A tryptophan, lying against both the heavy chain (HC) and the light chain (LC) of an antibody Fv, marked the modelled binding site on a SAM-dependent methyltransferase from Pseudomonas. All structures, and all verdicts on whether a mutation helped, hurt or left binding alone, were computed rather than measured.

Target: MKEEFERALLSKFPEIFEITDDAPDDFLWGIHCGDGWAPLISIMCQQLQLHVETTGGPQIVAKQIKHKMGILRCVFADTDDYSNGVIDTAVGMSFVTCEMCGNKGGLARGSRGWIRVLCDQCRLADPG

Starting Fv: VH: QVQLVQSGAEVKKPGSSVKVSCKASGYTFTKHLLHWVRQAPGQGLEWIGVIRISSGSPAYNQKFKGRATITADKSTSTAYMELSSLRSEDTAVYYCARAVTIGGRTVGILDVWGQGTLVTVSS VL: QIQLTQSPSSLSASVGDRVTITCSASSSVGLMYWYQQKPGKAPKAWIYKTSNLESGVPSRFSGSGSGTDYTLTISSLQPEDFATYYCQQDYRVRLTFGGGTKVEIK

This is the structural model for those sequences.
């Protein structure tokens, strides 16, 4: 994800994105997915933070947010059934959201065999 | 009690490499991030990179990527920074510094600094 | 990457003056950190998470700000406050420092 979009997420949700000593190395260095998923990640984080504030429960903390095998993979600490539902919905939205631009997309295979969720225009431009 | 002790000053020729050591004591070395920062004479602070001691995984300022190598030896509680292809503008005091951890979370301040290592690059 | 611009680059002030140092980020940051450095010494952590004083920092120091604009204020300058002050931001674990503000007592 471009630094601009990643920084916006981290600034808006500093409690969710607080770095802990058990964070995986790849997440420590960034959010590893395309820019097109930034809005759905933002909405997910907004609902998670609202849930924490309204229930007074433990702070939900992101451990991993990345593209894996064509899907948005999210791991959070201190979740419950409600927050898992919010996360699962965001992952579900990623199946139909172009990872590159955010428009309607579907599963696509790039020329190097990588599976991604892309719109037709981004699929034709994707080298991999 | 918490202490970072760096290797001594070095004089280097352009095109060579330097490796600065930083020995930690008085705290759990593997529980912290360790940063490298340099300061050219009369200039400000410049971040070089960081290492997560527990995993040995480094990250670098893009300016130094390809020239800087940051490593650690957990058995001796010692971190290293190597800078290759030295130029006269690499003349600086090089610091190692520890990031604070609060409640098992990393805070972005460098609370303990080494004494600094002067590296002079001259022909 | 993000740039931090400190203002002024240097200043001279009398003992007892109120001194304000500013740090402006090229894009929004969540928190700001400050260091004091005296000549020939390593920097010292001074203010963390925008407004919290490190242990041993006199109460005449304060930090504030949000978004892109942050300040360090000395309410009544003392002779021992002669130093260069650096702001710093943390983007995950990647750090950026401001250019520094040298404070001279006159």
């Amino acid at each position: 994800m471009k630094e601009e979009f990643e920084r916006a997420l981290l600034s808006k949700f500093p409690e969710i994105f607080e770095i802990t000593d058990d964070a995986p190395d790849d997440f420590l260095w960034g959010i590893h997915c395309g820019d097109g998923w930034a809005p759905l990640i933002s909405i997910m984080c907004q609902q998670l933070q609202l849930h924490v504030e309204t229930t007074g429960g433990p702070q939900i903390v992101a451990k991993q947010i990345k593209h894996k095998m064509g899907i948005l993979r999210c791991v959070f600490a201190d979740t419950d059934d409600y927050s898992n539902g919010v996360i699962d919905t965001a992952v579900g939205m990623s199946f139909v959201t172009c990872e590159m631009c955010g428009n309607k997309g579907g599963l696509a295979r790039g020329s190097r065999g990588w599976i991604r969720v892309l719109c037709d225009q981004c699929r034709l431009a994707d080298p991999g | 009690q918490v202490q970072l002790v760096q290797s001594g000053a070095e004089v280097k020729k352009p095109g060579s490499s330097v490796k600065v050591s930083c020995k930690a004591s008085g705290y759990t070395f593997t529980k912290h991030l360790l940063h490298w920062v340099r300061q050219a004479p009369g200039q400000g602070l410049e971040w070089i990179g960081v290492i997560r001691i527990s995993s040995g995984s480094p990250a670098y300022n893009q300016k130094f990527k390809g020239r800087a190598t940051i490593t650690a030896d957990k058995s001796t509680s010692t971190a290293y920074m190597e800078l290759s292809s030295l130029r006269s503008e690499d003349t600086a005091v090089y610091y190692c510094a520890r990031a604070v951890t609060i409640g098992g979370r990393t805070v972005g301040i460098l609370d303990v600094w080494g004494q600094g290592t002067l590296v002079t690059v001259s022909s | 990457q993000i740039q931090l611009t400190q203002s002024p680059s240097s200043l001279s002030a009398s003992v007892g003056d109120r001194v304000t140092i500013t740090c402006s980020a090229s894009s929004s940051v969540g928190l700001m950190y400050w260091y004091q450095q005296k000549p020939g010494k390593a920097p010292k952590a001074w203010i963390y998470k925008t407004s919290n004083l490190e242990s041993g920092v006199p109460s005449r120091f304060s930090g504030s700000g949000s978004g892109t604009d942050y300040t360090l204020t000395i309410s009544s300058l003392q002779p021992e406050d002669f130093a260069t002050y650096y702001c710093q931001q943390d983007y995950r674990v990647r750090l950026t420092f401001g250019g520094g503000t040298k404070v001279e007592i006159k």

Numbering is sequential along each chain, and residues without an HC or LC label belong to the target. At the start, LC CDR3 reached from the helix bearing Glu3, Glu6, Arg7 and Leu10 across to Phe27, Leu28 and that tryptophan, Trp29. HC CDR2 covered Asp25 and Trp29, while HC CDR3 followed the loop from Glu18 to Asp21. Each round was built on the best design so far, the baseline, and ranked against it.

Round 1 assessed LC Y91F, and the variant was predicted to bind more strongly than the start. The phenylalanine rested against Glu3, Glu6, Arg7 and Leu10 as the tyrosine had, but gave up the hydrogen bond to Glu6, suggesting that the ring mattered more than its hydroxyl. HC Arg52 also gained a hydrogen bond to the Thr20 backbone. This variant became the baseline.

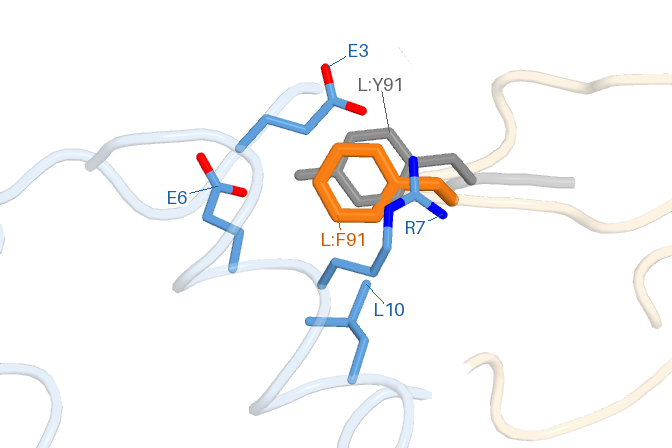
LC Y91F, with the old side chain in gray, the new one in orange, and target residues Glu3, Glu6, Arg7 and Leu10 in blue. The close-ups each come from a single predicted structure, whose polar contacts are dashed; a bond that most other predictions lack is treated as absent in the text.

In round 2, HC P58T + LC R92G made a far weaker binder by the model's reckoning. LC Arg92 had lain against Leu10, Phe27 and Gly30 and hydrogen-bonded to the Phe27 backbone, whereas HC Pro58 only grazed Trp29. Losing the long side chain was the likelier cause, although the variant could not be placed reliably on the target.

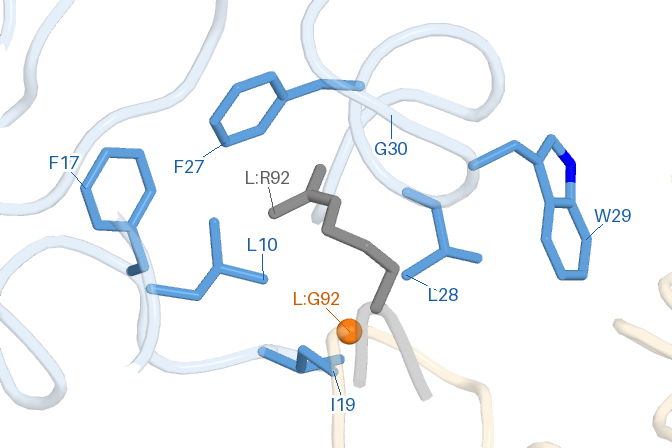
LC R92G among Leu10, Phe27, Trp29 and Gly30.

Carrying LC F91E + LC V93I in round 3, the Fv was expected to attach much less firmly. No dependable structure emerged. Glutamate would replace a ring with a negative charge near Glu3 and Glu6, and isoleucine might crowd the spot where LC Val93 met Leu28 and Trp29.

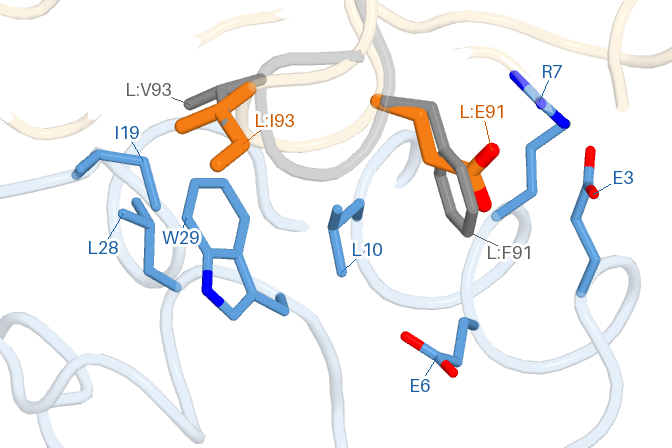
LC F91E + LC V93I, overlaid on the earlier pose, with Glu3, Glu6, Leu28 and Trp29.

In round 4, HC G104Y + LC S28K + LC G30T seemed unfavorable to predicted binding. HC Gly104 had formed a backbone hydrogen bond with Asp21, perhaps in a shape that suited glycine, while both LC positions only brushed the helix near Ser11. The new arrangement was too uncertain to assign blame.

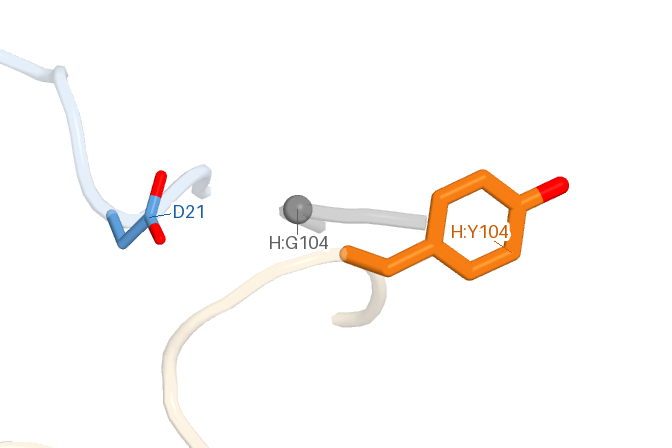
HC G104Y beside Asp21.

The status of HC G104Y + LC V29Y + LC R94V in round 5 was greatly diminished predicted affinity. LC Val29 had been at the fringe of Arg7 and Ser11, and LC Arg94 at the fringe of Trp29. With no trustworthy complex to inspect, distortion of the binding loops was only a possible explanation.

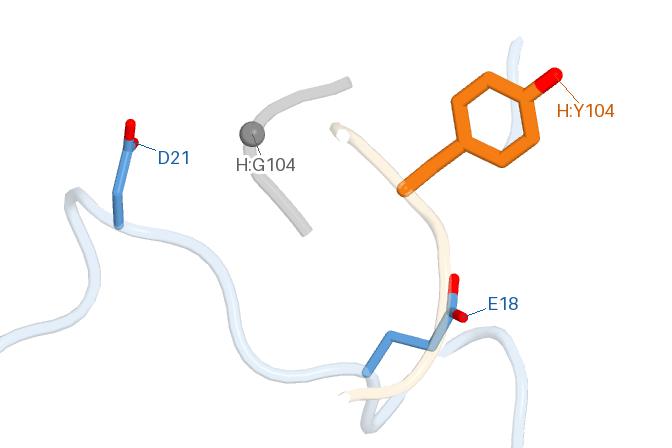
HC G104Y, overlaid on the earlier pose, with Glu18 and Asp21.

Round 6 assessed HC G104S + LC R92I, which bound less strongly than the baseline in the model. Its geometry was unresolved. Even serine might disturb the backbone pairing with Asp21, and an isoleucine side chain could not reproduce the hydrogen bond from LC Arg92 to Phe27.

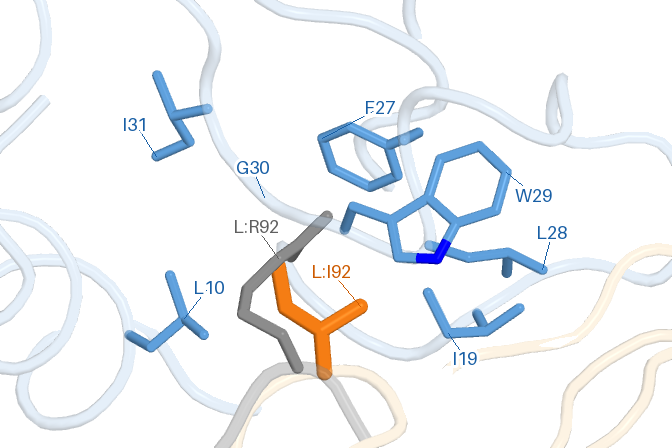
LC R92I among Leu10, Ile19, Phe27 and Gly30.

By the model's reckoning, HC T106V in round 7 gave about as good a binder as the baseline. Valine, similar in shape to threonine, kept both the packing and the backbone hydrogen bond with Ile19, so the hydroxyl appeared dispensable. The bond from HC Arg52 to Thr20 disappeared without evident cost. The mutation was not carried forward.

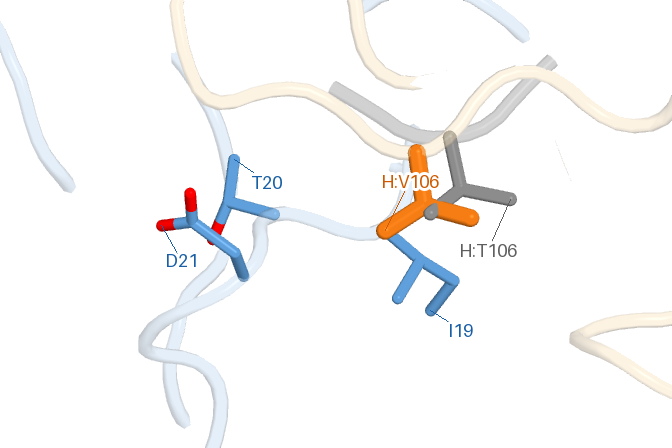
HC T106V beside Ile19, Thr20 and Asp21.

With LC G30K in round 8, the Fv was predicted to attach less firmly. A glancing contact with Ser11 gave way to an equally faint one with Pro14. Elsewhere, HC Arg52 lost its hydrogen bond to Thr20, HC Thr106 its backbone bond to Ile19, and LC Lys49 its salt bridge to Glu18. The added side chain may have nudged the Fv away from that loop.

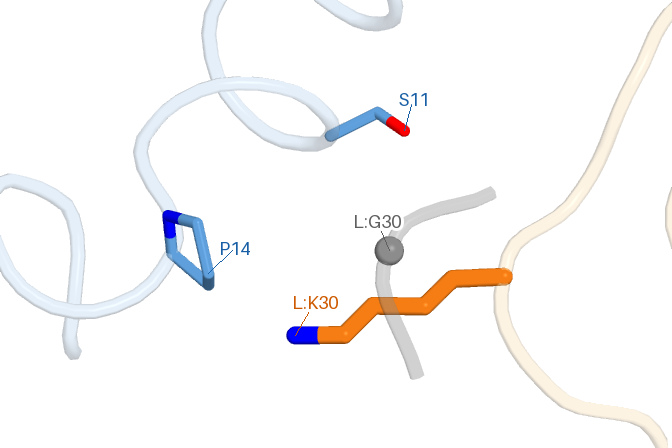
LC G30K near Ser11 and Pro14.

In round 9, HC R52H + LC R92V appeared highly unfavorable to modelled binding. HC Arg52 had hydrogen-bonded to the backbone of Thr20, Asp21 and Ala23, paired with Asp25 and leaned on Leu28. The shorter, mostly neutral histidine probably could not span these partners, and valine would lose the bond from LC Arg92 to Phe27. No reliable structure was available to check either idea.

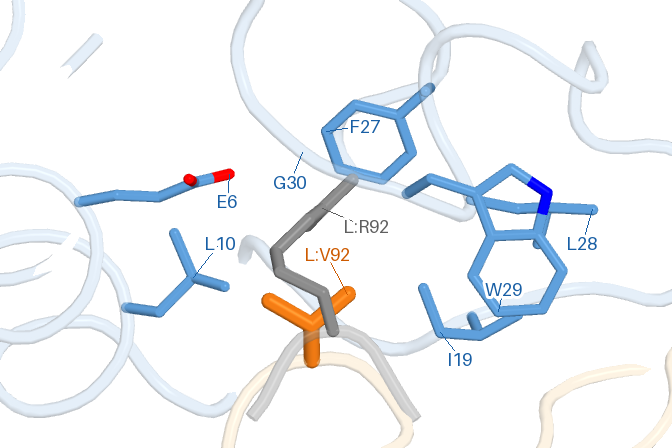
LC R92V among Glu6, Leu10, Phe27 and Gly30.

For HC G104R + LC R92Y + LC R94W in round 10, computed affinity fell far below the baseline. The mutations put bulky groups at the Asp21 pairing, the Leu10 and Phe27 patch, and the edge of Trp29 all at once. The model did not settle on a binding mode, leaving the cause open.

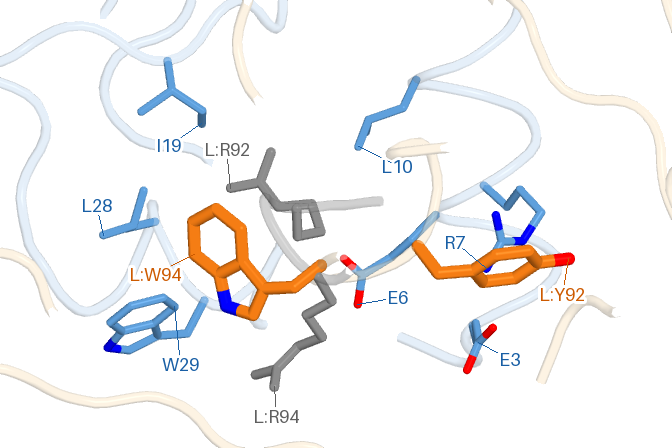
LC R92Y + LC R94W, overlaid on the earlier pose, with Glu6, Leu10, Leu28 and Trp29.

Round 11 assessed HC S57N + LC G30M, and the variant was expected to bind less strongly. HC Ser57 had sat against Asp25 and hydrogen-bonded to Trp29, while LC Gly30 skimmed Ser11. Both spots may have preferred small residues, though the new contacts could not be established.

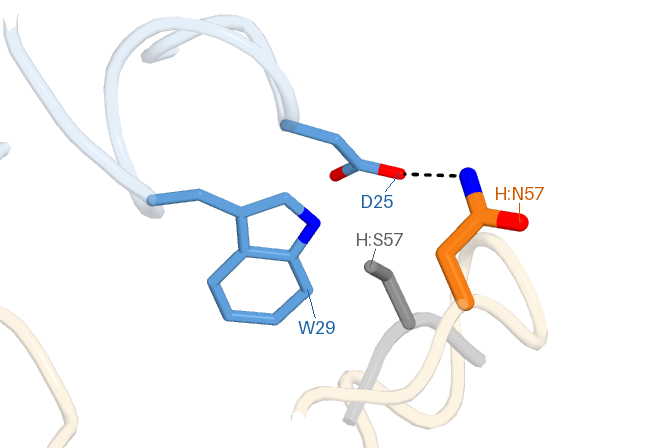
HC S57N beside Asp25 and Trp29.

In round 12, the model reckoned LC S27E + LC V29D + LC F91W a far weaker binder. Acids replaced residues marginally touching Arg7, but any attraction to it was apparently outweighed. Aspartate may have unsettled LC CDR1, or tryptophan may have been too large for the helix face under LC Phe91. The complex was too uncertain to tell, and the round 1 design remained the baseline.

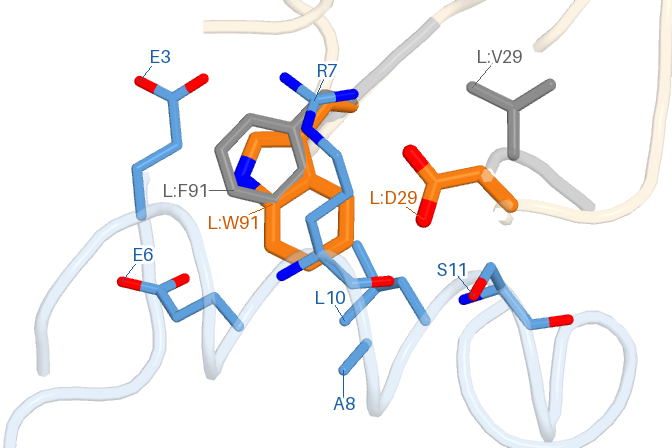
LC F91W + LC V29D, overlaid on the earlier pose, with Glu6, Arg7, Leu10 and Ser11.

Carrying HC R105K + LC R92W in round 13, the Fv was predicted to attach much more firmly. LC Trp92 kept the arginine's packing against Leu10, Phe27 and Gly30, extended it to Phe17, Trp29 and Ile31, and hydrogen-bonded to Glu6 instead of Phe27. HC Lys105 touched Glu18 and Thr20 but lacked the former salt bridges to Glu18 and Asp78, and HC Arg52 let go of Thr20. An indole filling a largely hydrophobic pocket was the more plausible source of the gain. Both mutations entered the baseline.

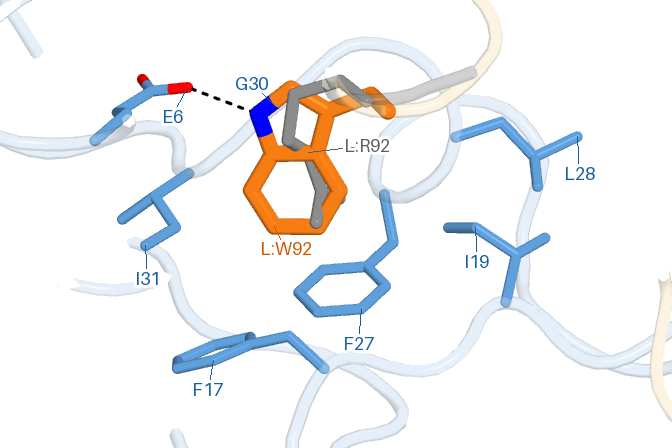
LC R92W among Glu6, Phe17, Ile19, Phe27 and Ile31.

Placed in that baseline in round 14, HC T106M + LC W92Y seemed strongly unfavorable to computed binding. HC Met106 preserved the Ile19 interactions and also reached Asp21. LC Tyr92 still hydrogen-bonded to Glu6 and picked up Leu28, but lost Phe17, Phe27 and Ile31, which suggested that the smaller ring left the pocket underfilled.

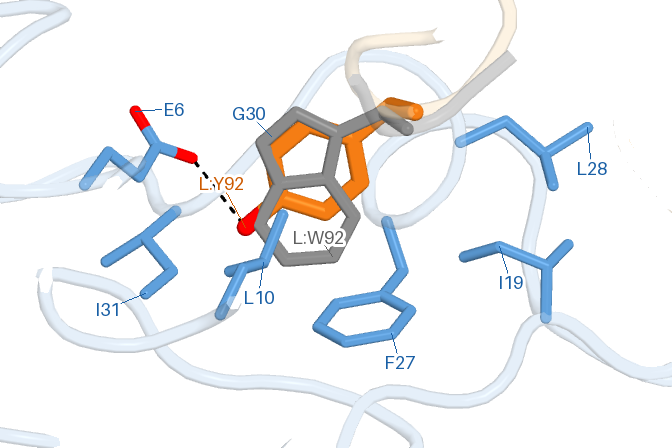
LC W92Y among Glu6, Leu10, Phe27 and Ile31.

The status of HC P58T + HC K105R + HC T106Y in round 15 was improved predicted affinity. The restored HC Arg105 regained its salt bridges to Glu18 and Asp78 and met Val61. HC Tyr106 kept the backbone bond to Ile19 while spreading across Ile19, Thr20 and Asp21, and LC Leu31 came against Pro14. HC Thr58 remained as peripheral to Trp29 as the proline, so the HC CDR3 pair probably mattered more. All three mutations were carried forward.

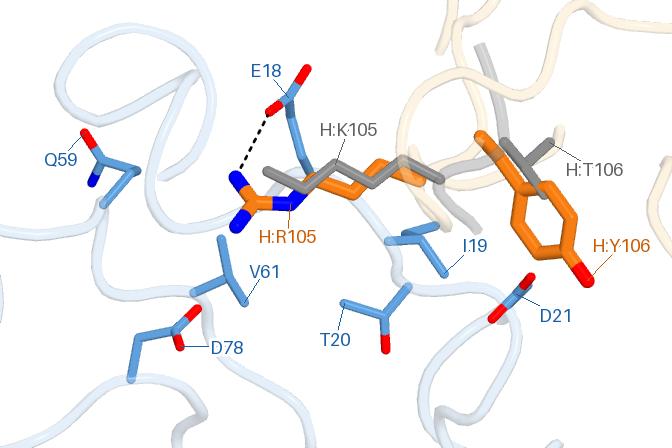
HC K105R + HC T106Y with Glu18, Ile19, Thr20, Asp21, Val61 and Asp78.

Round 16 assessed HC K31N + LC W92T, which bound far less strongly in the model. HC Lys31 had scarcely reached Asp21, whereas LC Trp92 had been surrounded by its pocket, by then including Ile19. Threonine was presumably too small to fill it, though no credible structure was obtained.

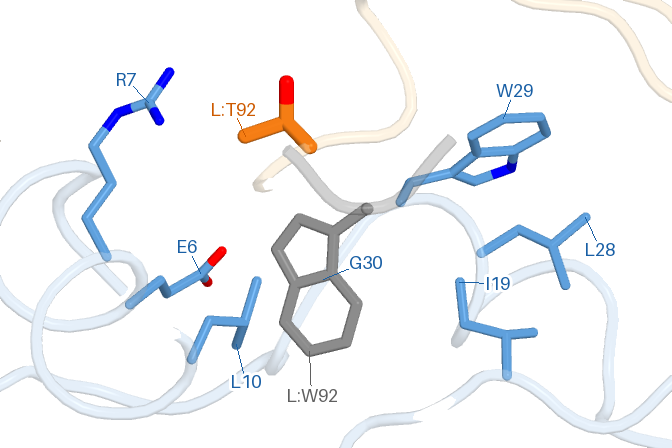
LC W92T, overlaid on the earlier pose, with Glu6, Leu10, Ile19 and Trp29.

In round 17, LC F91Y + LC W92R gave a much weaker binder by the model's reckoning. LC Tyr91 recovered its hydrogen bond to Glu6, and LC Arg92 bonded to the Phe27 and Leu28 backbone but lost Glu6, Phe17, Trp29, Gly30 and Ile31. HC Ser57 and LC Arg94 gained hydrogen bonds to Trp29 and HC Tyr106 reached Leu28, while the links from HC Arg105 to Asp78 and LC Ser28 to Ser11 broke. The new polar contacts apparently could not repay the lost packing.

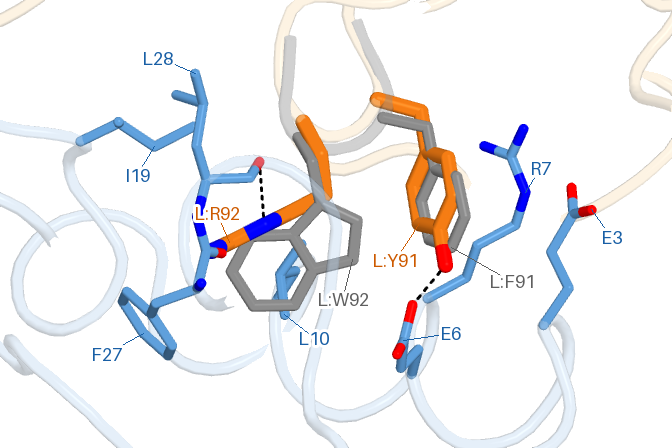
LC F91Y + LC W92R with Glu6, Arg7, Leu10, Phe27 and Leu28.

The best design overall was that of round 15, predicted to bind far better than the start and differing from it by HC P58T + HC T106Y + LC Y91F + LC R92W.

Final Fv: VH: QVQLVQSGAEVKKPGSSVKVSCKASGYTFTKHLLHWVRQAPGQGLEWIGVIRISSGSTAYNQKFKGRATITADKSTSTAYMELSSLRSEDTAVYYCARAVTIGGRYVGILDVWGQGTLVTVSS VL: QIQLTQSPSSLSASVGDRVTITCSASSSVGLMYWYQQKPGKAPKAWIYKTSNLESGVPSRFSGSGSGTDYTLTISSLQPEDFATYYCQQDFWVRLTFGGGTKVEIK

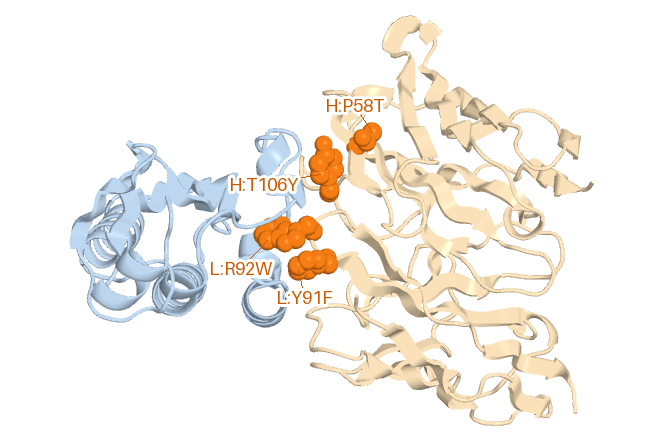
The final complex, with the target in pale blue, the Fv in pale orange and side chains that differ from the start as orange spheres.

The predictions favored an aromatic core in LC CDR3: tryptophan at LC 92 for the pocket lined by Leu10, Phe17, Ile19, Phe27 and Ile31, and phenylalanine at LC 91 against the helix, with LC Val93 beside Leu28 and Trp29. Along the acidic loop, the best design used HC Arg52 for Asp25 and the nearby backbone, and HC Arg105 for Glu18 and Asp78, although lysine there was compatible with good predicted binding. HC Gly104 and HC 106 supplied backbone pairing, and the latter accepted threonine, valine or, in the top design, tyrosine.

The predictions disfavored lysine at LC 30 and variants that removed the indole at LC 92, even when hydrogen bonds were gained. Variants that replaced HC Arg52 or HC Gly104, or put glutamate or tryptophan at LC 91, also ranked poorly, but those mutations always came with others, so the case against each was less certain.